One phenylalanine on a helix of the target, a virion structural protein, is touched by two binder helices at once. The binder is an 83-residue minibinder with a short strand followed by three helices.

Target sequence: MPRGLSPREFAIDLRRFGEVTREQATVIFQKIVLDLDTAIVLGTPVDTGRARGNWFPTVGTPSSQRNDEAKDKSGSKAINAATALSTSLELGEVAWFTNNLPYILPLENGHSGQAPEGMVDINLNAVADQYGGRIVR

Starting binder: QIKLTAWPIIFKLQFKSASKNFSKKEKKELRKKFKESKKKGKELKKKLKKEGKSVSQINIALQEFFQEEAKKIADEFEEFLDQ

A model of the two together, with the target as the first chain:
Amino acid sequence: MPRGLSPREFAIDLRRFGEVTREQATVIFQKIVLDLDTAIVLGTPVDTGRARGNWFPTVGTPSSQRNDEAKDKSGSKAINAATALSTSLELGEVAWFTNNLPYILPLENGHSGQAPEGMVDINLNAVADQYGGRIVR
Amino acid sequence: QIKLTAWPIIFKLQFKSASKNFSKKEKKELRKKFKESKKKGKELKKKLKKEGKSVSQINIALQEFFQEEAKKIADEFEEFLDQ
Repeated sequence: MPRGLSPREFAIDLRRFGEVTREQATVIFQKIVLDLDTAIVLGTPVDTGRARGNWFPTVGTPSSQRNDEAKDKSGSKAINAATALSTSLELGEVAWFTNNLPYILPLENGHSGQAPEGMVDINLNAVADQYGGRIVR
Repeated sequence: QIKLTAWPIIFKLQFKSASKNFSKKEKKELRKKFKESKKKGKELKKKLKKEGKSVSQINIALQEFFQEEAKKIADEFEEFLDQ
């Protein structure tokens, strides 16, 4: 698991980022999107799986979907959709991950004891920390 | 809603990691350099919008711009570390 870098190691990694091809940058972008979407789904509180099942990935514009009958306790359906989106994502595109349930904001604010700090902002930071400045592999 | 484009998220991950274990002087030097680059990037984005470029075209141009800036900052930071 990557950890923080020394100042000189950071300069090396930063230069390597500057040298990546468009193809490499695309793969990095795809991985980041998948890692973030996966962490958000898995961090979303589960009872019936409705909240997890209402994460919808799209490209270009955010999803307007809401499925009150969704049951995705494991999050595997949402993660499979994020995987499919991420594998087709191109470098200049905008990736969206949207949940339109009316109670998703209370969940982000800690209304469930399963996620007292929510699931979106905390996992954005956790994924950033996971990479530790080593974006290029 | 979570909106992601390549260069902002890649840049955020690198900057956040850079600040954890560096000295106060090292953090200040990097923050200064990244701030200057972000300002230039905002101006490039405004220019390309006025030229009628698509979102994709702008995002690709910004990715390339920030990759060049990263190489410059890496060189300058190594010089800073060398004294």

That phenylalanine is the target's Phe17, met by the binder's first and third helices, while the binder's strand pairs with the target's Ala95 and Phe97. All structures and outcomes here are computed, not measured. Each round changes the reference, meaning the best design so far.

## Round 1: I9G/A74Y

The bottom line on I9G/A74Y is much poorer predicted binding. In the reference, binder Ile9 rests against the target's Ile32 and Leu36, and binder Ala74 against its Ala11, Leu14 and Arg15. The variant cannot be placed reliably. Glycine may weaken the first helix, and tyrosine may crowd the third helix's contact.

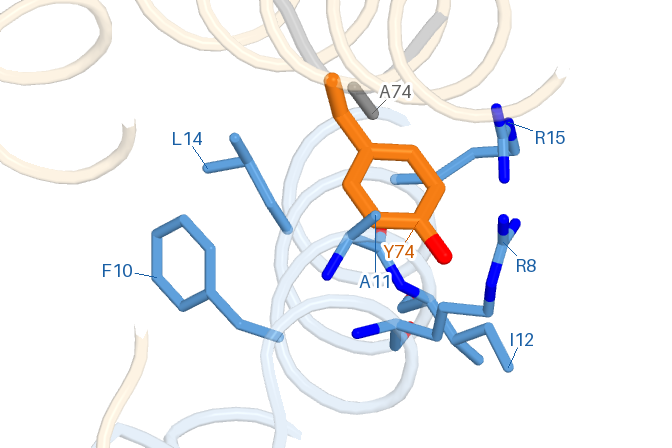
A74Y overlaid on the earlier pose, with the old side chain gray, the new one orange, and target residues including Ala11, Leu14 and Arg15 blue. Throughout, dashed lines are the polar contacts of just the one model drawn; a bond that most other predictions lack is treated as absent in the text.

## Round 2: L13F/E78R

Computationally, the binder carrying L13F/E78R compares favorably with the reference. On the first helix, Phe13 keeps leucine's contacts with target Ile32, Ala128, Tyr131 and Ile135 and adds Val127, suggesting that the ring fills this hydrophobic pocket better. Binder Arg78 gives up a salt bridge to target Arg15. Both changes carry forward, their contributions unseparated.

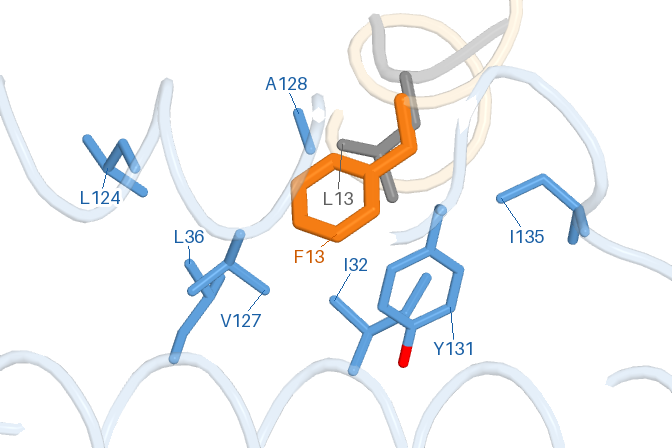
L13F among target Ile32, Val127, Ala128, Tyr131 and Ile135.

## Round 3: F13L/I60E

Under F13L/I60E, predicted binding is far worse. Back as leucine, binder residue 13 loses target Val127, Tyr131 and Ile135, though it gains Leu124. On the third helix, Glu60 abandons isoleucine's contact with target Gly92, and binder Glu64 loses its salt bridge to target Arg22. Both sites may contribute.

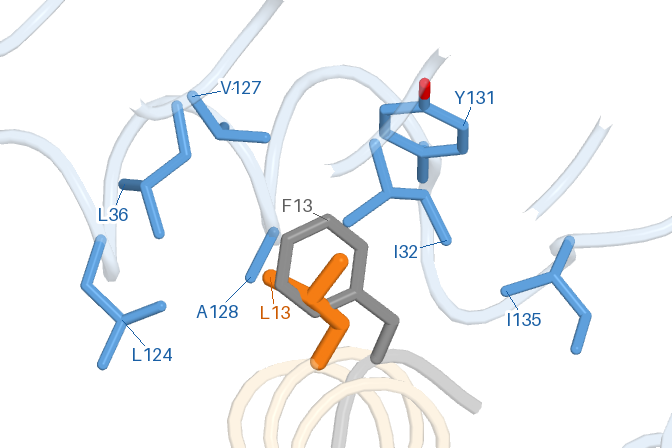
F13L beside target Ile32, Leu124, Ala128 and Tyr131.

## Round 4: S17Y/A74V

Assessed with S17Y/A74V, the binder is predicted to fall far short of the reference. Binder Ser17 hydrogen-bonds to the backbone of target Ala128, whereas tyrosine lies against target Asp129 and Gly132. Binder Val74 keeps alanine's partners, but its branched side chain may suit a closely packed helix poorly.

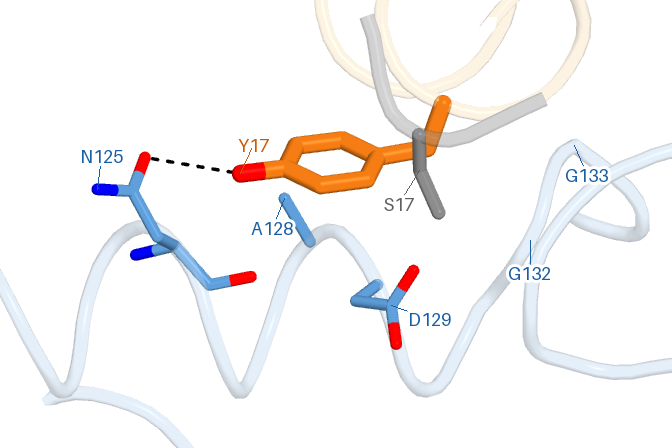
S17Y near target Ala128, Asp129 and Gly132.

## Round 5: L4S/A70R

If you make L4S/A70R, predicted binding drops sharply. Binder Leu4 normally meets target Val33 and Leu36, and binder Ala70 meets target Leu14 and Phe17. No dependable pose emerges for the variant, but both changes plausibly put polar groups where hydrophobic surfaces meet.

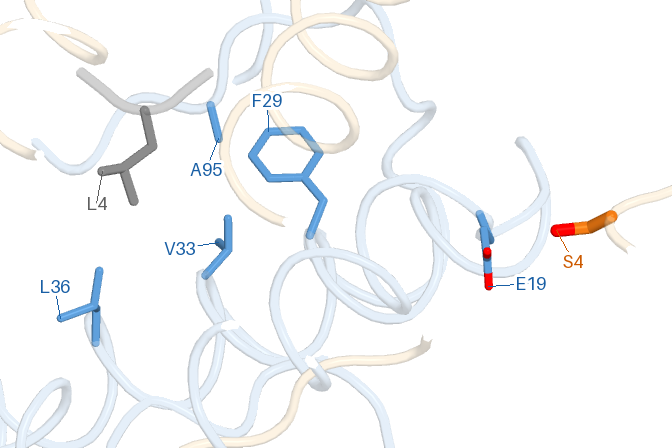
L4S overlaid on the earlier pose, near target Val33, Leu36 and Ala95.

## Round 6: I2L/Q63M

For I2L/Q63M, the bottom line is improved predicted binding. Binder Leu2 keeps the backbone hydrogen bond to target Phe97 and the contact with Ile40, although it touches less of the target than isoleucine does. On the third helix, Met63 retains target Leu91 and adds Phe17, so a flexible nonpolar chain may suit this spot better than an amide.

Elsewhere, binder Lys12 gains a hydrogen bond to target Asn125, and binder Phe13 a backbone bond to target Gly133. Both changes join the reference.

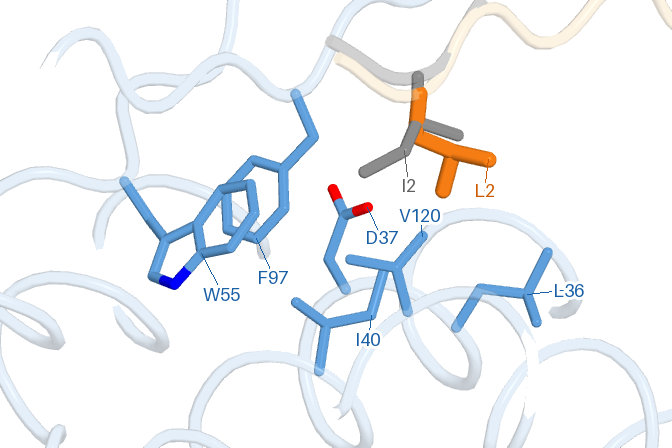
I2L with target Ile40, Trp55, Phe97 and Val120.

## Round 7: I9F/F34M

The binder carrying I9F/F34M compares unfavorably with the reference in the computation. Binder Ile9 nestles against target Phe29, Ile32 and Leu36, but phenylalanine finds no lasting contact, perhaps because it does not fit. On the second helix, Met34 keeps target Phe10 and loses Leu14.

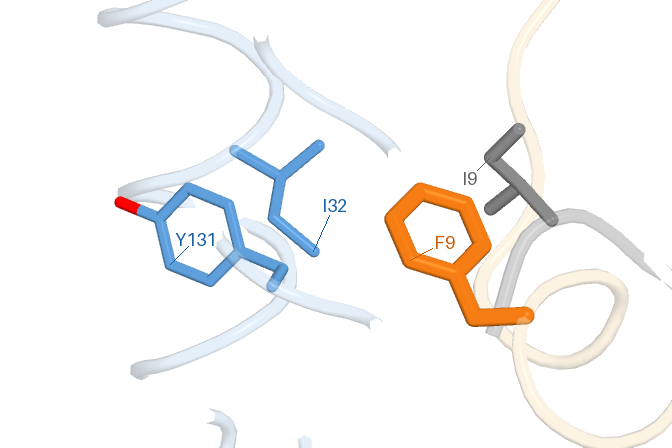
I9F near target Ile32 and Tyr131, with the old binder overlaid on the new pose.

## Round 8: L4M/L81F

Under L4M/L81F, modelled binding is worse. Binder Met4 preserves the strand pairing and the contacts with target Val33 and Leu36. Near the binder's end, Phe81 loses leucine's hold on target Pro7 and Arg8. That is the more visible local loss, though neither change is tested alone.

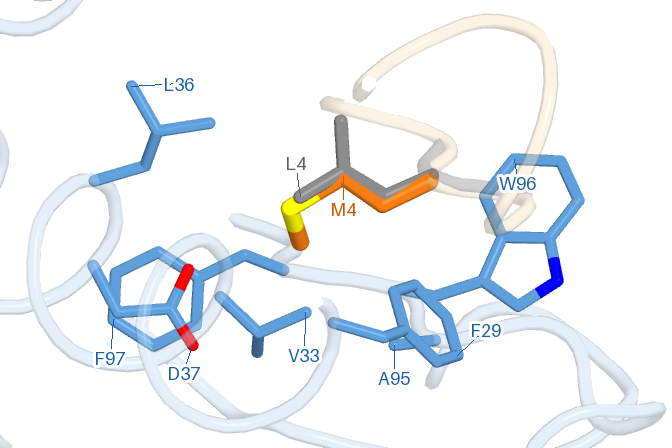
L4M beside target Val33, Leu36 and Ala95.

## Round 9: S17G/F34L

With S17G/F34L, the binder is predicted to perform like the reference, which stays in place. Binder Gly17 loses the hydrogen bond to target Ala128, and binder Leu34 loses target Phe10 and Leu14. New contacts from binder Phe11 and Phe15, to target Phe17 and Leu14 respectively, may compensate, or the lost ones may matter little.

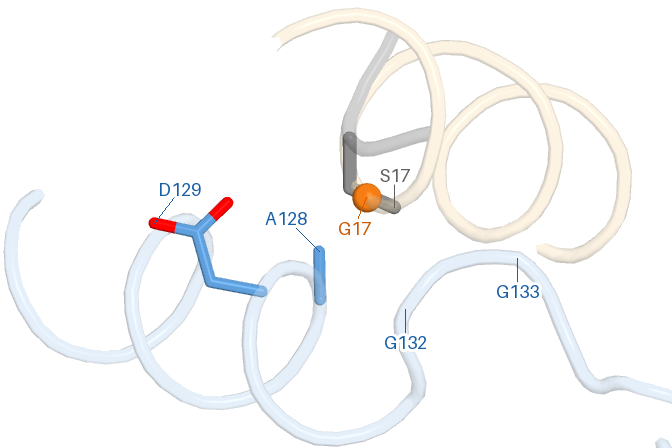
S17G near target Ala128, Asp129, Gly132 and Gly133.

## Round 10: Q1Y/K3D

If you make Q1Y/K3D, expected binding goes down steeply. Binder Tyr1 loses target Pro62 and Trp96 while gaining a hydrogen bond to Asn100. Binder Asp3, lacking lysine's long aliphatic stem, loses target Val94. The first helix also slips from target Phe29, suggesting that trouble at the strand spreads.

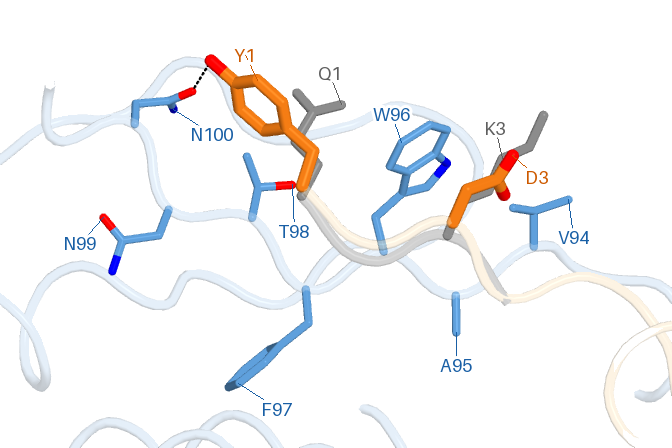
Q1Y/K3D alongside target Val94, Trp96, Thr98 and Asn100.

## Round 11: A74D/D82A

The bottom line on A74D/D82A is poorer predicted binding. Binder Asp74 gains a salt bridge to target Arg15, while binder Ala82 gives one up with target Arg8. The trade may be uneven because the new charge also sits against the target's nonpolar Ala11 and Leu14, where shedding water is costly.

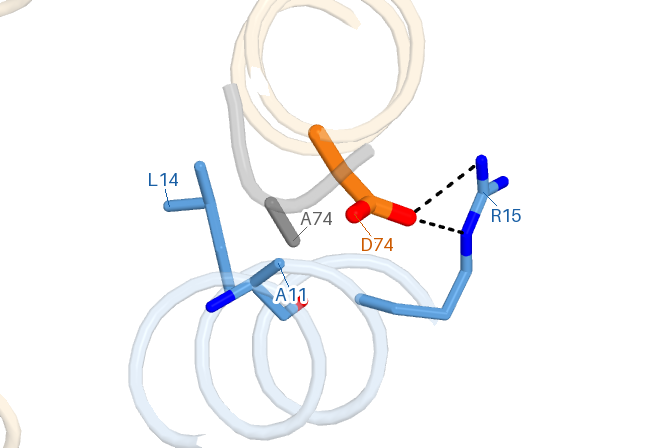
A74D with target Ala11, Leu14 and Arg15.

## Round 12: Q67H/A70S

Computationally, Q67H/A70S binds less well than the reference. Binder Gln67 hydrogen-bonds to the backbone of target Phe17 and Val20; histidine stays in contact but makes neither bond, probably lacking the amide's geometry. One turn along, binder Ser70 keeps target Leu14 but loses Phe17.

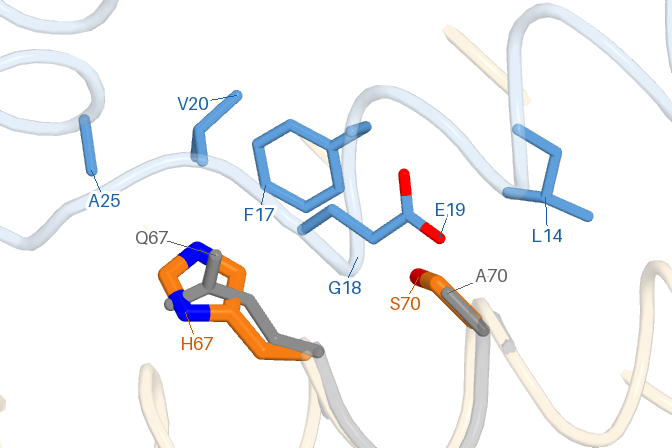
Q67H/A70S facing target Leu14, Phe17, Gly18 and Val20.

## Round 13: F13Y/D82Y

Under F13Y/D82Y, predicted binding is much worse. Binder Tyr13 loses all of phenylalanine's partners and touches only target Leu124, and binder Ile9 loses its hydrophobic contacts too. The pocket may not accommodate the added hydroxyl. Binder Tyr82 also forfeits the salt bridge to target Arg8.

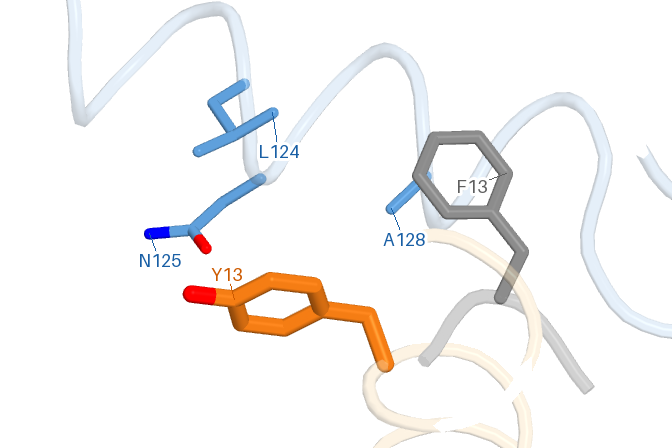
F13Y near target Leu124, Asn125 and Ala128, with the old binder overlaid on the new pose.

## Round 14: F13A/Q67D

Assessed computationally, F13A/Q67D underperforms the reference by a wide margin. Binder Ala13 reaches only target Ala128, presumably leaving the pocket underfilled. Binder Asp67, shorter than glutamine and unable to donate side-chain hydrogen bonds when charged, loses the bonds to target Phe17 and Val20.

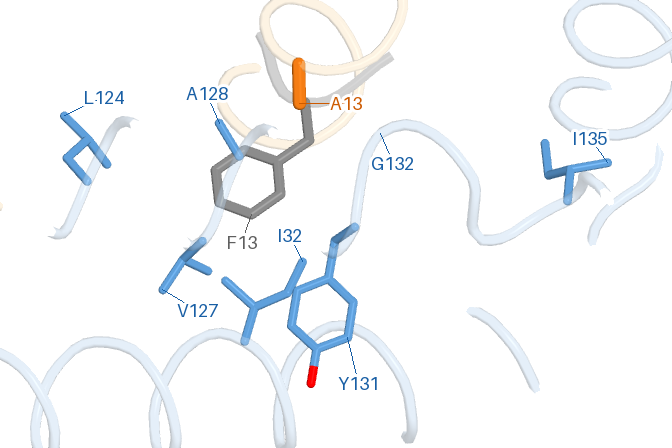
F13A among target Ile32, Val127, Ala128 and Tyr131.

## Round 15: Q1Y/F22I

If you make Q1Y/F22I, predicted binding falls a long way. In the reference, binder Gln1 lies against target Pro62, Trp96 and Thr98, and Phe22, in a binder loop, covers target Ser6, Pro7 and Phe10. The variant's placement is too uncertain for contacts to explain the loss. Both rounds containing Q1Y fare badly, which casts suspicion on it without isolating it.

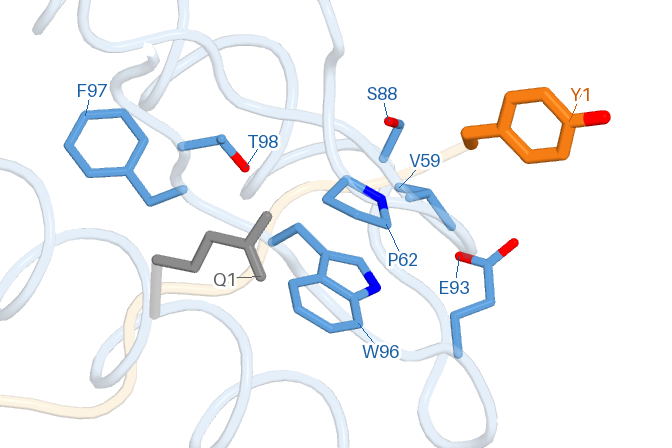
Q1Y overlaid on the earlier pose, near target Pro62, Trp96 and Thr98.

## Round 16: L2Y/K3F

For L2Y/K3F, the result is weaker predicted binding. Binder Tyr2 keeps the strand pairing but trades target Ile40 for Val120, and binder Phe3 retains lysine's partners. Binder Ile9, however, loses target Phe29, Ile32 and Leu36, so rings on the strand may displace the neighboring helix.

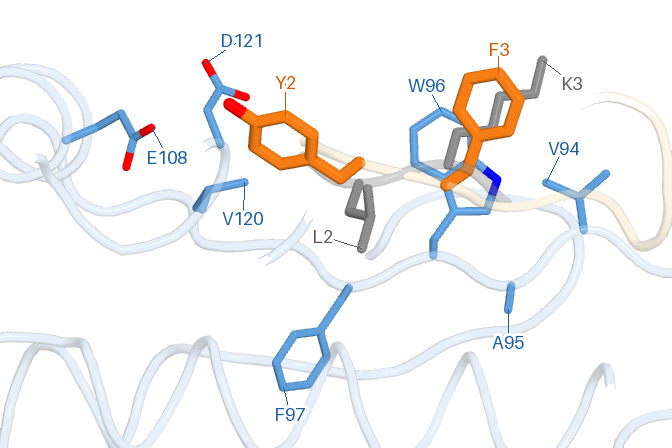
L2Y/K3F with target Val94, Trp96, Phe97 and Val120.

## Round 17: F22L/E26G

The binder carrying F22L/E26G is computed to bind less favorably than the reference. Binder Leu22 keeps target Pro7 and Phe10 but loses Ser6, and binder Gly26 loses glutamate's contact with target Pro7. Smaller side chains seem to cover this end of the site less well, and glycine may loosen the second helix.

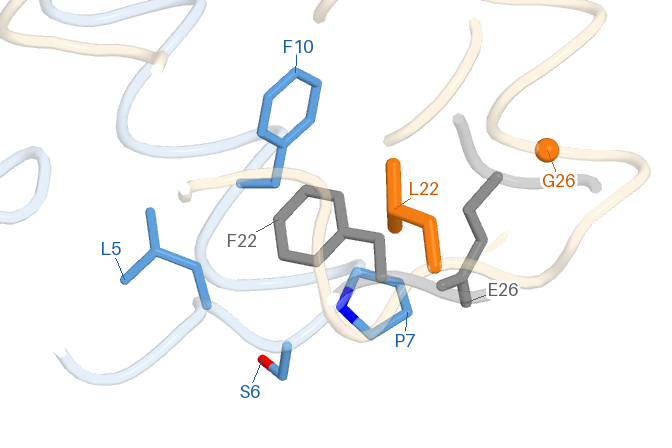
F22L/E26G beside target Leu5, Ser6, Pro7 and Phe10.

## Round 18: K12N/A74D

Under K12N/A74D, modelled binding is far worse. On the first helix, the shorter Asn12 no longer reaches target Leu124 or Asn125. Binder Asp74 again pairs with target Arg15, but now loses Leu14. Round 9 loses the Asn125 bond without evident cost, so lost packing or the added charge seems the likelier cause.

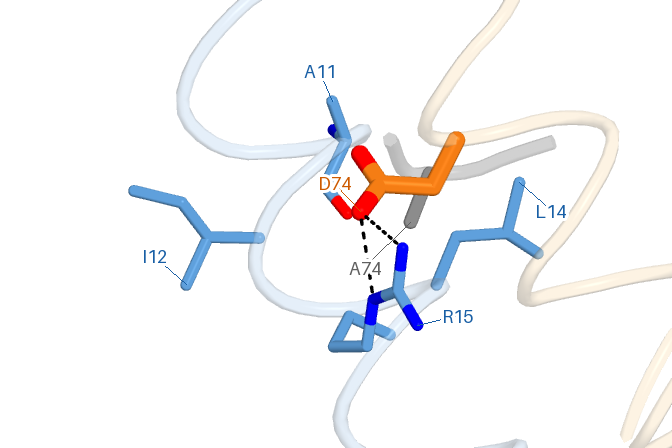
A74D near target Ala11, Ile12, Leu14 and Arg15.

## Round 19: T5L/A6P

If you make T5L/A6P, predicted binding goes down. Binder residue 5, in the loop after the strand, only grazes the target as either threonine or leucine. Binder Pro6 loses alanine's contact with target Phe29, and its rigid ring may alter the entry into the first helix.

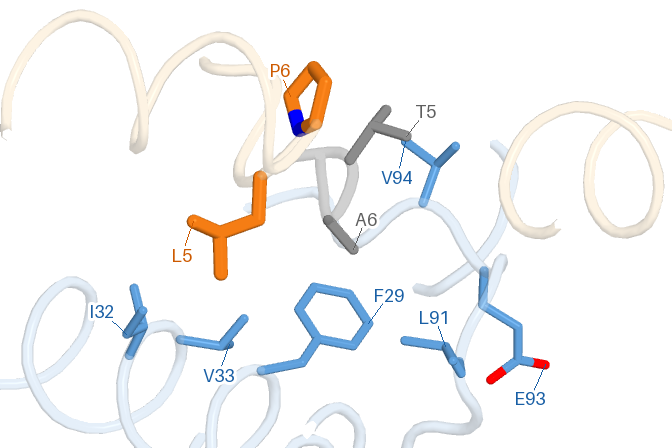
T5L/A6P near target Phe29, Leu91 and Val94.

## What the predictions favor

The best design is the reference from round 6. It carries I2L/L13F/Q63M/E78R, has a confidently modelled interface, and is predicted to bind better than the start.

Final binder: QLKLTAWPIIFKFQFKSASKNFSKKEKKELRKKFKESKKKGKELKKKLKKEGKSVSQINIALMEFFQEEAKKIADEFREFLDQ

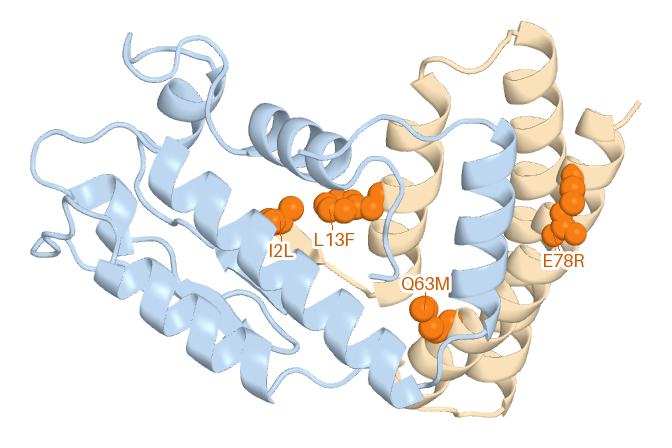
The whole final complex, with the target pale blue, the binder pale orange, and the side chains of I2L/L13F/Q63M/E78R as orange spheres.

On the first helix, the predictions favor phenylalanine at binder position 13, in the pocket lined by target Ile32, Leu36, Val127, Ala128 and Tyr131, with binder Ile9 and Lys12 alongside. Designs with leucine, alanine or tyrosine at 13 all fare worse, although changes always come in pairs, so each preference is an inference.

On the binder's strand, they favor leucines at 2 and 4, with Gln1, Lys3 and the backbone pairing to target Ala95 and Phe97 retained. On the third helix, they favor nonpolar Met63 by target Phe17, Gln67 for hydrogen bonds to the target's backbone, and small alanines at binder positions 70 and 74. Binder Phe22, Leu81 and Asp82 appear worth keeping around target Pro7 and Arg8, while binder positions 17 and 34 tolerate glycine and leucine together.

The predictions argue against aromatic rings at binder positions 1 to 3 and 9, polar groups in the hydrophobic contacts, and bulk or charge at 70 and 74, even when it brings a new salt bridge.